Mutating a nanobody against an antibiotic biosynthesis monooxygenase

The target is an antibiotic biosynthesis monooxygenase from Actinomycetes.

Target sequence: MYVCVNRIRVIGSTEEYERVYREGSDFMATLPGHVRHKLLRSQREPAVYFSVAEWTDAESYRRMCEVPKVREIFDQVSDIIELENHECLIAYQGE

Starting nanobody, numbered sequentially rather than by an antibody scheme: QVQLVESGGGLVQPGRSLRLSCAASGYTVSSGKSAWYRQAPGKQRELVASILRSGGTIYADSVKGRFTISRDNGKNTVYLQMNSLKPEDTAVYYCNVFLGIYWGQGTQVTVSS

Computed backbone of the complex, before any changes:
Amino acid sequence: MYVCVNRIRVIGSTEEYERVYREGSDFMATLPGHVRHKLLRSQREPAVYFSVAEWTDAESYRRMCEVPKVREIFDQVSDIIELENHECLIAYQGE
Amino acid sequence: QVQLVESGGGLVQPGRSLRLSCAASGYTVSSGKSAWYRQAPGKQRELVASILRSGGTIYADSVKGRFTISRDNGKNTVYLQMNSLKPEDTAVYYCNVFLGIYWGQGTQVTVSS
Repeated sequence: MYVCVNRIRVIGSTEEYERVYREGSDFMATLPGHVRHKLLRSQREPAVYFSVAEWTDAESYRRMCEVPKVREIFDQVSDIIELENHECLIAYQGE
Repeated sequence: QVQLVESGGGLVQPGRSLRLSCAASGYTVSSGKSAWYRQAPGKQRELVASILRSGGTIYADSVKGRFTISRDNGKNTVYLQMNSLKPEDTAVYYCNVFLGIYWGQGTQVTVSS
């Protein structure tokens, strides 16, 4: 299980960011190796989000990043967000 | 596959100019925001300049008026024109696209007398 965690700071419309995230999320769900995803609104930092996306393995994640349509969708908001990307393996998972 | 190839670094005397290039393949530079970062030995990587999808530009205070970021969509290339270079500009310069996901290998800029 390969987990991508992003911290996203929105410096423009949060409504537009959420709309684009949903579009990208719906498309990524059609790709091989996608498991699940969540977009989380921070309750402590205004206009900050965390996304948590699970992929079956690092190769499936890498292939998704190579899909031009994924980049086209998310580039719609590139001017209004700042993103900190973390690619993770699960060190521990509870029940 | 996305590849970013930086070039144009080198050793120059203070007050001189260099132009860095970042040639992209597998990613269209006009579709999103691009940036140049730099990292000096023992320091954190810092933003130097960004060019937005909209064409707007953002500069670090330390380089305003001396550096210019630009984009040539026909060549799929991002540039950093660095004028009036100072010893404190010495660093490895990295280009970045797709919100920090894709990075070039870096090109060394050394400014010394």

Nothing here is measured: every structure and every effect on binding is a computed prediction.

Problem. Binder G32 grazes target D75 and S78, and binder L52 rests against target D79. Would G32D with L52R be expected to raise or lower binding?

Solution. Lower it sharply, most likely. The mutant has no reliable pose, and the starting design remains the parent. An aspartate near the target's D75 may be repelled, though either mutation could be responsible.

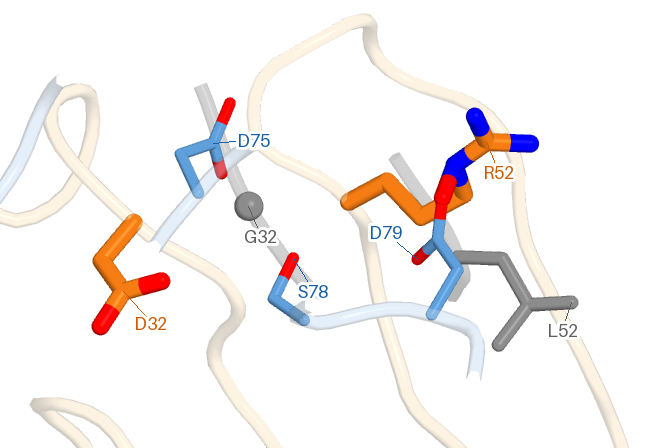
G32D and L52R near target D75, S78 and D79, with old side chains gray, new ones orange and target residues blue. Throughout, dashed lines are the polar contacts of just the one model drawn; a bond that most other predictions lack is treated as absent in the text.

Problem. In the binder's CDR3, F98 packs against target R71, F74 and D75, while Y102 hydrogen-bonds to the backbone of target C65. Briefly: F98Y with Y102M, and binding?

Solution. Predicted binding improves, and this mutant becomes the parent. Y98 keeps the same three helical neighbours, while M102 trades the hydrogen bond for packing on C65. That spot may prefer nonpolar contact, although the added hydroxyl at 98 could also contribute.

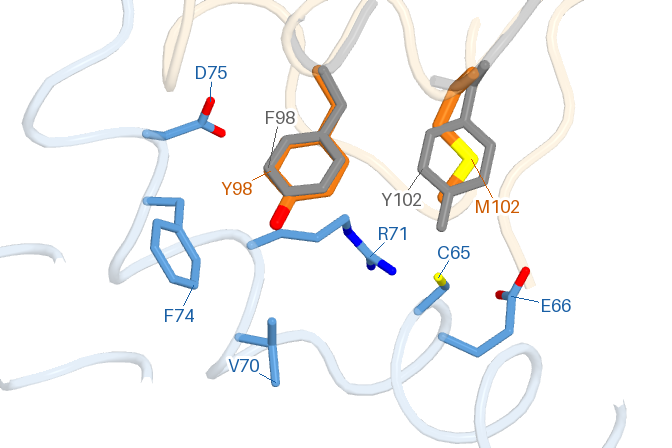
F98Y and Y102M beside target C65, R71, F74 and D75.

Problem. Binder G32 lightly brushes target D75 and S78, and binder L99 lies against target S78 and I81. Is G32K with L99P favourable or unfavourable?

Solution. Strongly unfavourable in the prediction, with no dependable placement on the target. Lysine may not fit where glycine does, and proline may distort CDR3. The parent stays.

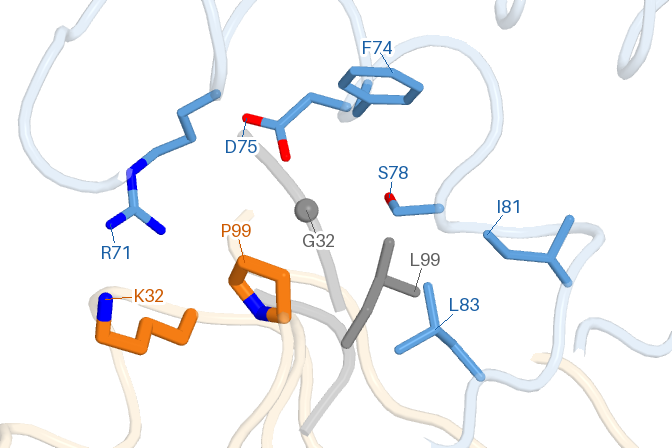
G32K and L99P near target D75, S78 and I81.

Problem. Binder L52 contacts target D79, and binder Y98 contacts target R71, F74 and D75. Could L52A with Y98F strengthen the binder's predicted hold?

Solution. No, the modelled hold weakens, and neither mutation is kept. A52 scarcely reaches D79, and F98 loses D75. Binder V2 and R53 gain packing on target E66 and Q76, respectively, but apparently too little to offset the trimmed side chains.

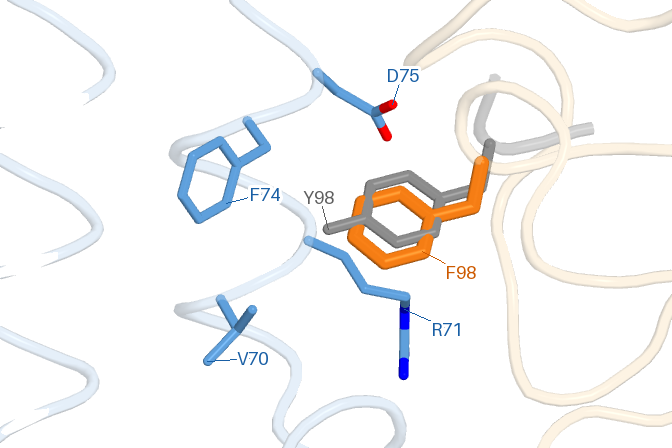
Y98F beside target R71, F74 and D75.

Problem. Binder Y27 packs on target R71 and D75 and hydrogen-bonds to D75; binder L99 touches target S78 and I81. Does Y27K with L99W improve complementarity?

Solution. No, predicted binding worsens greatly, with no convincing pose. Lysine would bring a positive charge beside the target's R71, and tryptophan may be too broad for position 99. The parent is unchanged.

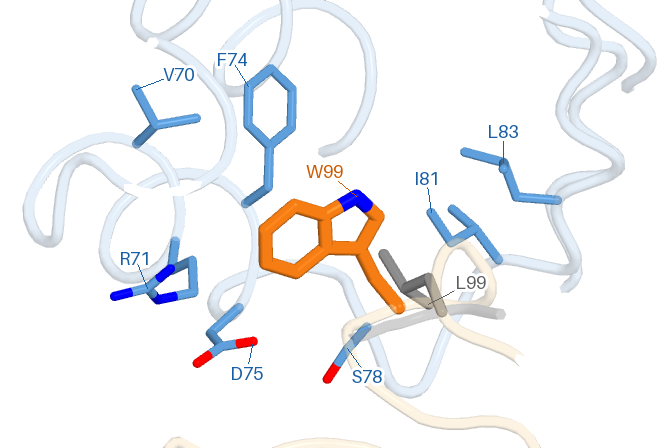
L99W among target F74, S78, I81 and L83.

Problem. Binder G100 has no consistent contact with the target, and binder M102 packs on target C65. Should G100S with M102F raise or lower predicted binding?

Solution. Raise it, most likely, and this mutant is the new parent. F102 spans target C65, E66 and R71, while S100 just brushes target L83, E84 and N85. Binder I101 also gains packing on C65. The ring's wider coverage is a plausible cause, though serine may share the credit.

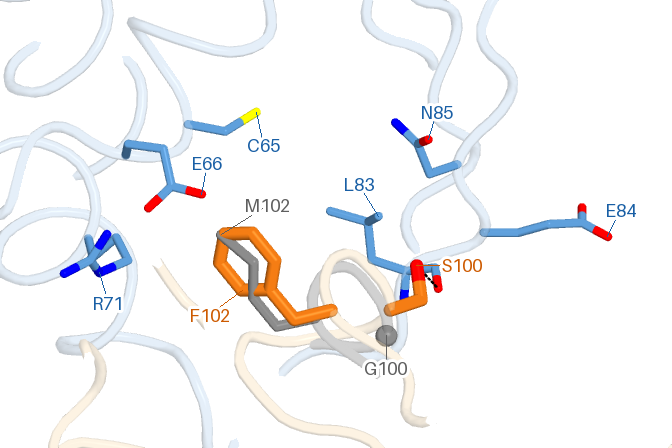
G100S and M102F with target C65, E66, R71, L83, E84 and N85.

Problem. The backbone of binder G26 hydrogen-bonds to target R71, and binder L99 now packs on target I81 and L83. What do G26A and L99Y do to binding?

Solution. They are predicted to improve it, and both pass into the parent. A26 keeps the backbone bond. Y99 packs on target F74, S78, I81 and L83 and hydrogen-bonds to the backbones of F74 and S78. Meanwhile, the side chain of binder K33 gives up its packing on S78 and its bonds to the S78 and I81 backbones. Tyrosine seems suited to a greasy patch edged with polar backbone groups, while alanine may help by stiffening CDR1.

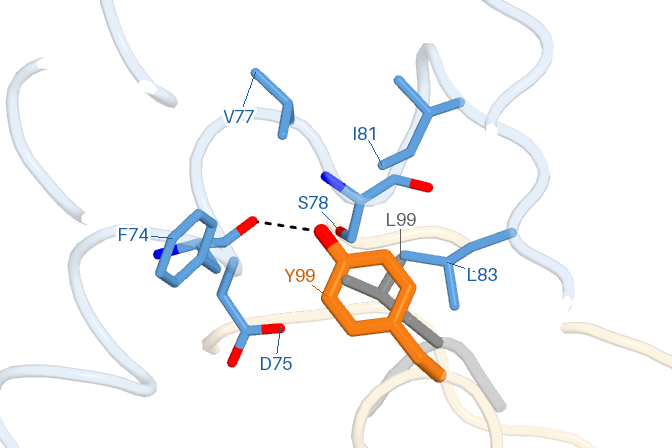
L99Y among target F74, S78, I81 and L83.

Problem. Binder Y98 lies on target R71, F74 and D75, and binder F102 on target C65, E66 and R71. Is Y98F with F102Y favourable or unfavourable?

Solution. Unfavourable, by prediction, so the parent stands. F98 keeps its neighbours. Y102 hydrogen-bonds to the C65 backbone but packs only on R71, and binder I101 loses C65 too. The new bond may be a poor exchange for that packing, although the hydroxyl removed at 98 could also matter.

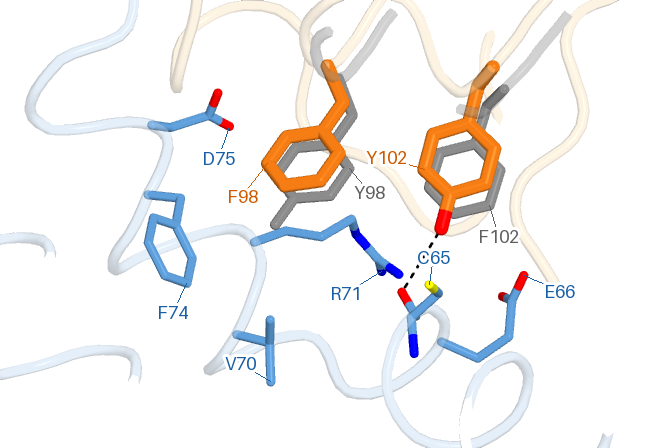
Y98F and F102Y beside target C65, E66, R71, F74 and D75.

Problem. Binder A26 bonds through its backbone to target R71, and binder F102 covers target C65, E66 and R71. Could A26G with F102Y boost predicted binding?

Solution. No, it is predicted to reduce binding greatly, and the mutant is dropped. G26 keeps its bond, and Y102 again swaps packing for a bond to the C65 backbone. Binder I101 loses C65, and binder V2 loses its backbone bond to E66. The drop exceeds the previous mutant's, hinting that alanine at 26 is useful, perhaps by steadying the loop.

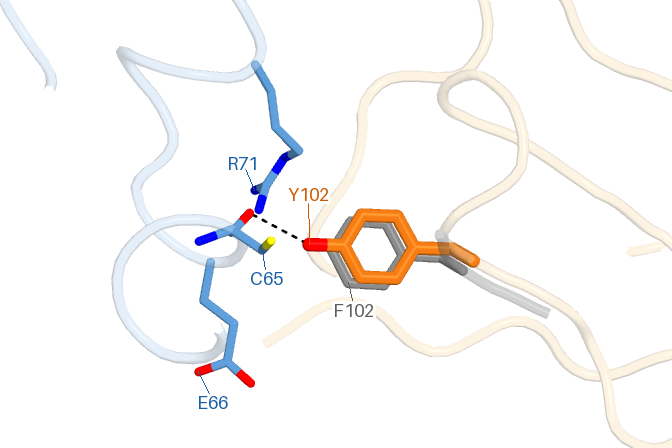
F102Y beside target C65, E66 and R71.

Problem. Binder Y98 packs on target R71, F74 and D75, while binder Y99 lies among target F74, S78, I81 and L83, hydrogen-bonding to the backbones of F74 and S78. Does Y98D with Y99F make a better fit?

Solution. No, predicted binding is far worse, with no trustworthy pose. Aspartate would replace a ring with a negative charge near the target's D75, and phenylalanine lacks the hydrogen-bonding hydroxyl. Both tyrosines stay.

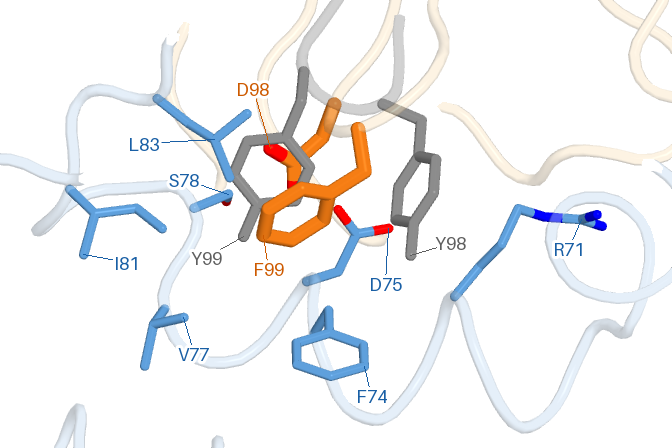
Y98D and Y99F overlaid on the parent's pose, near target R71, F74, D75 and S78.

Problem. Binder K33 makes a backbone hydrogen bond to target S78, and binder I101 packs on target C65. Would K33S with I101W be expected to raise or lower binding?

Solution. Lower it a great deal, most likely, so the parent is kept. No clear binding mode emerges. Tryptophan may crowd the surface around C65, or lysine may matter beyond its backbone bond.

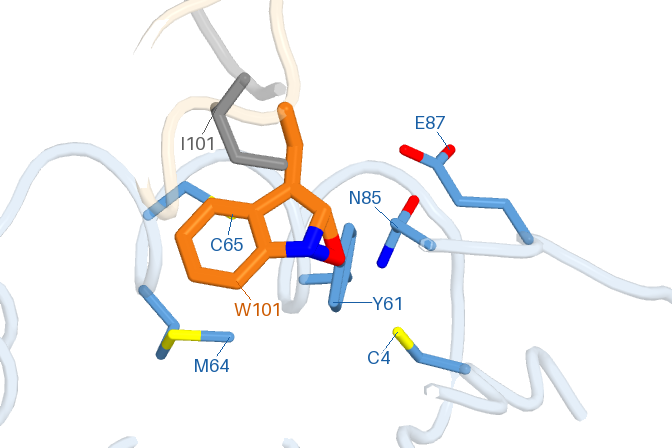
I101W near target Y61, C65 and N85.

Problem. Binder Y27 rests on target R71 and hydrogen-bonds to target D75. Binder S54 bonds to target D79 through both backbone and side chain. Briefly: Y27R with S54Y, and binding?

Solution. Predicted binding is badly impaired, the pose becomes uncertain, and neither mutation survives. Arginine, like lysine earlier, may be repelled by the target's R71. Tyrosine is probably too long to reproduce serine's close bond to D79.

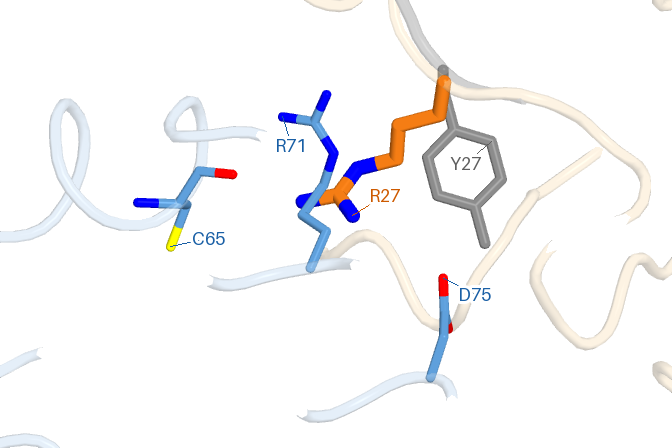
Y27R overlaid on the parent's pose, near target R71 and D75.

Problem. Binder S31 hydrogen-bonds to target D75, and binder Y98 packs on target R71, F74 and D75. Is S31G with Y98R favourable or unfavourable?

Solution. It is predicted to be very unfavourable, with no settled pose, and the parent remains. Glycine removes a hydroxyl that serves D75, and arginine may be a poor substitute for a ring beside F74 and R71.

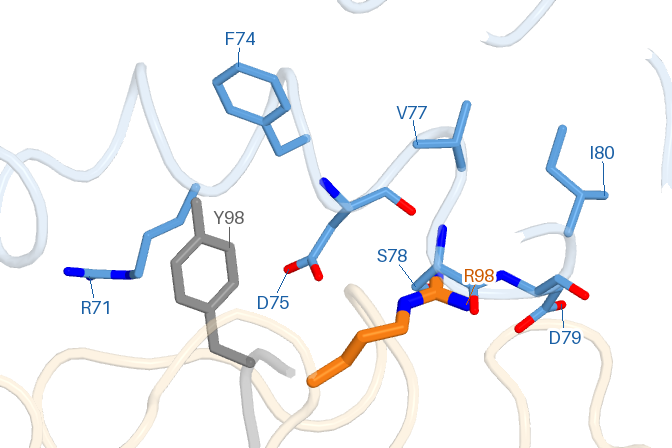
Y98R overlaid on the parent's pose, near target R71, F74 and D75.

Problem. Binder G32 sits at the fringe of target D75 and S78, and binder S54 hydrogen-bonds to target D79. Could G32W with S54L tighten predicted binding?

Solution. No, it is expected to loosen it greatly, and the mutant, lacking a credible pose, is discarded. Leucine cannot make serine's side-chain bond. Aspartate, lysine and tryptophan at 32 all accompany large losses, suggesting little room there, though each comes with a second mutation.

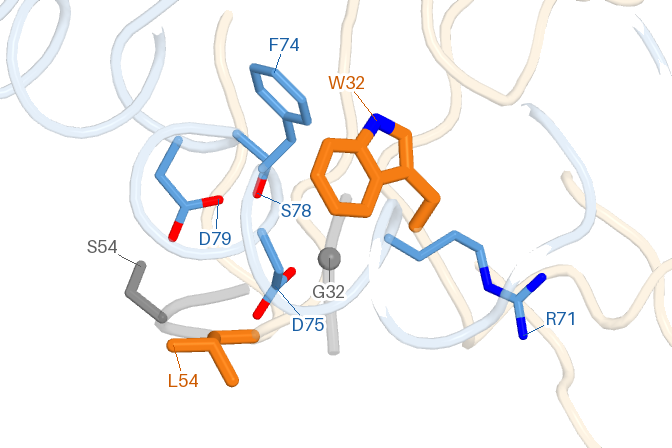
G32W and S54L near target D75, S78 and D79.

Problem. Binder Y99 packs on target F74, S78, I81 and L83 and bonds to the F74 and S78 backbones; binder F102 covers target C65, E66 and R71. Does Y99L with F102Y improve complementarity?

Solution. No, modelled binding worsens sharply, and the parent holds. L99 loses F74 and both hydrogen bonds, while binder K33 recovers its side-chain contacts with S78 and I81. Y102 bonds to E66 and the C65 backbone but packs only on R71, and binder I101 again loses C65. The added polar contacts apparently cannot replace what Y99 and F102 provide.

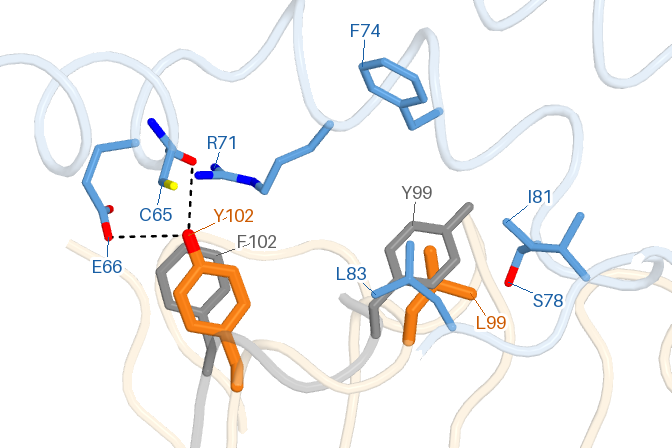
Y99L and F102Y with target C65, E66, R71, F74, S78, I81 and L83.

Problem. Binder R53 hydrogen-bonds to the backbone of target Q76 and, through its own backbone, to target D79. Binder Y98 packs on target R71, F74 and D75. Should R53H with Y98M raise or lower predicted binding?

Solution. Most likely lower it steeply; no firm pose is found, and the parent stays. Histidine may fall short of Q76, and flexible methionine lacks a ring's flat packing face.

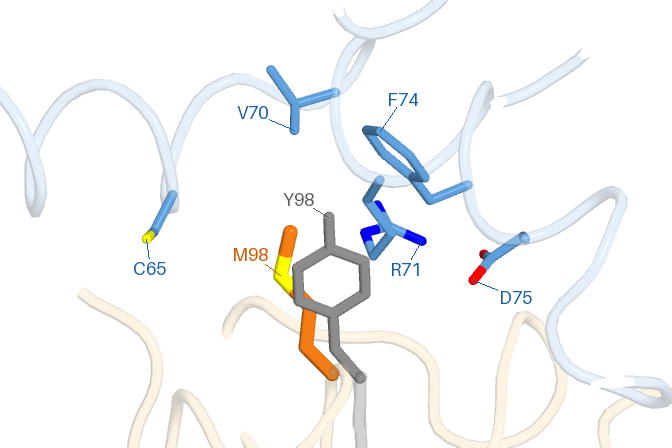
Y98M near target R71, F74 and D75.

Problem. Binder R53 bonds to target Q76 and D79, and binder Y99 sits among target F74, S78, I81 and L83. What do R53I and Y99P do to binding?

Solution. They are predicted to impair it severely, leaving the pose unresolved, and are not kept. Neither new side chain can hydrogen-bond, and proline may again bend CDR3 out of shape.

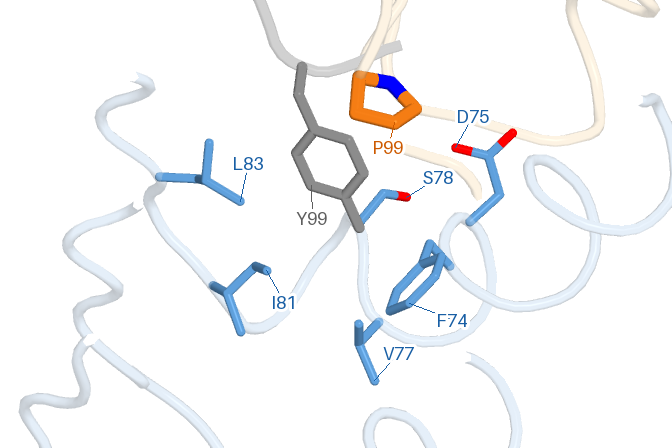
Y99P overlaid on the parent's pose, near target F74, S78, I81 and L83.

Problem. The backbone of binder K33 bonds to target S78, and binder F102 packs on target C65, E66 and R71. Is K33Q with F102V favourable or unfavourable?

Solution. Highly unfavourable in the prediction, with no reliable docking, so the parent continues. Valine is probably too short to cover the ring's three partners. Glutamine could keep a backbone bond, so the contacts do not explain any cost at 33.

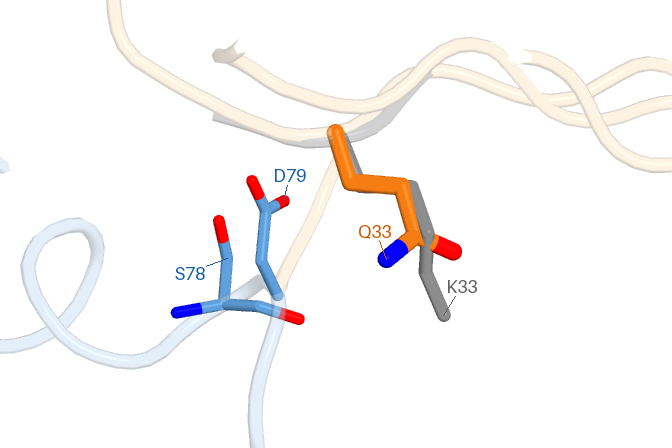
K33Q overlaid on the parent's pose, near target S78 and D79.

Problem. Binder L52 packs on target D79, and binder F102 on target C65, E66 and R71. Could L52F with F102L boost predicted binding?

Solution. No, computed binding falls steeply, and no well-defined complex results. A ring may crowd D79, while leucine may cover too little around C65. The parent is retained.

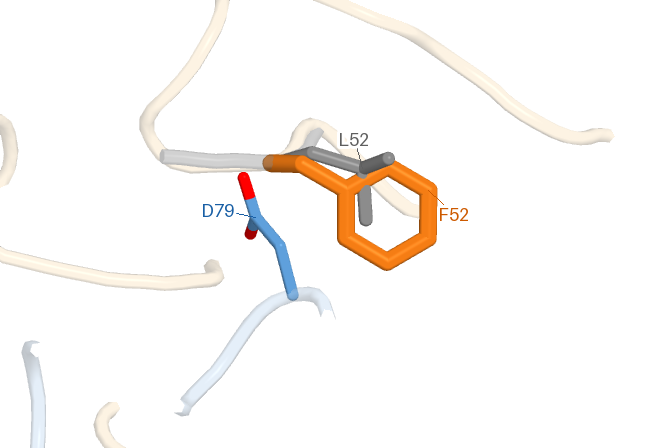
L52F overlaid on the parent's pose, beside target D79.

The best design overall is therefore the parent carrying G26A, F98Y, L99Y, G100S and Y102F. It is predicted to bind far better than the starting nanobody, with a confidently modelled interface.

Final sequence: QVQLVESGGGLVQPGRSLRLSCAASAYTVSSGKSAWYRQAPGKQRELVASILRSGGTIYADSVKGRFTISRDNGKNTVYLQMNSLKPEDTAVYYCNVYYSIFWGQGTQVTVSS

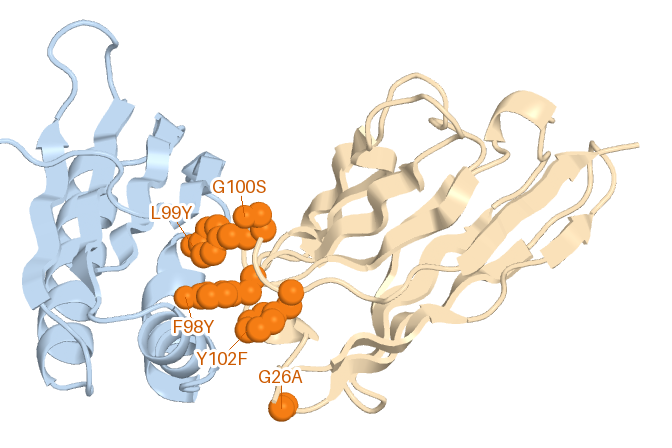
The whole final complex, with the target pale blue, the binder pale orange and side chains that differ from the start as orange spheres.

What does this target want from a binder? The predictions favour three aromatic residues in CDR3: tyrosine at 98 against target R71, F74 and D75; tyrosine at 99, packing on target F74, S78, I81 and L83 while bonding to the backbone; and phenylalanine at 102 across target C65, E66 and R71, with binder I101 also on C65. They favour hydroxyl groups for the target's aspartates, with binder Y27 and S31 serving D75 and binder S54 serving D79. Binder L52 and R53 complete the hold around target D79 and Q76, backbone bonds come from binder V2, A26 and K33, and the small residues G32 and S100 sit at the margins.

The predictions disfavour mutants with charge at binder position 27 or 98, bulk or charge at 32, proline at 99, tryptophan at 99 or 101, or large residues at 54. At 102, they lean against both smaller side chains and tyrosine, whose hydrogen bond comes at the expense of packing. Because every mutant changes two positions, each single-position preference remains an inference.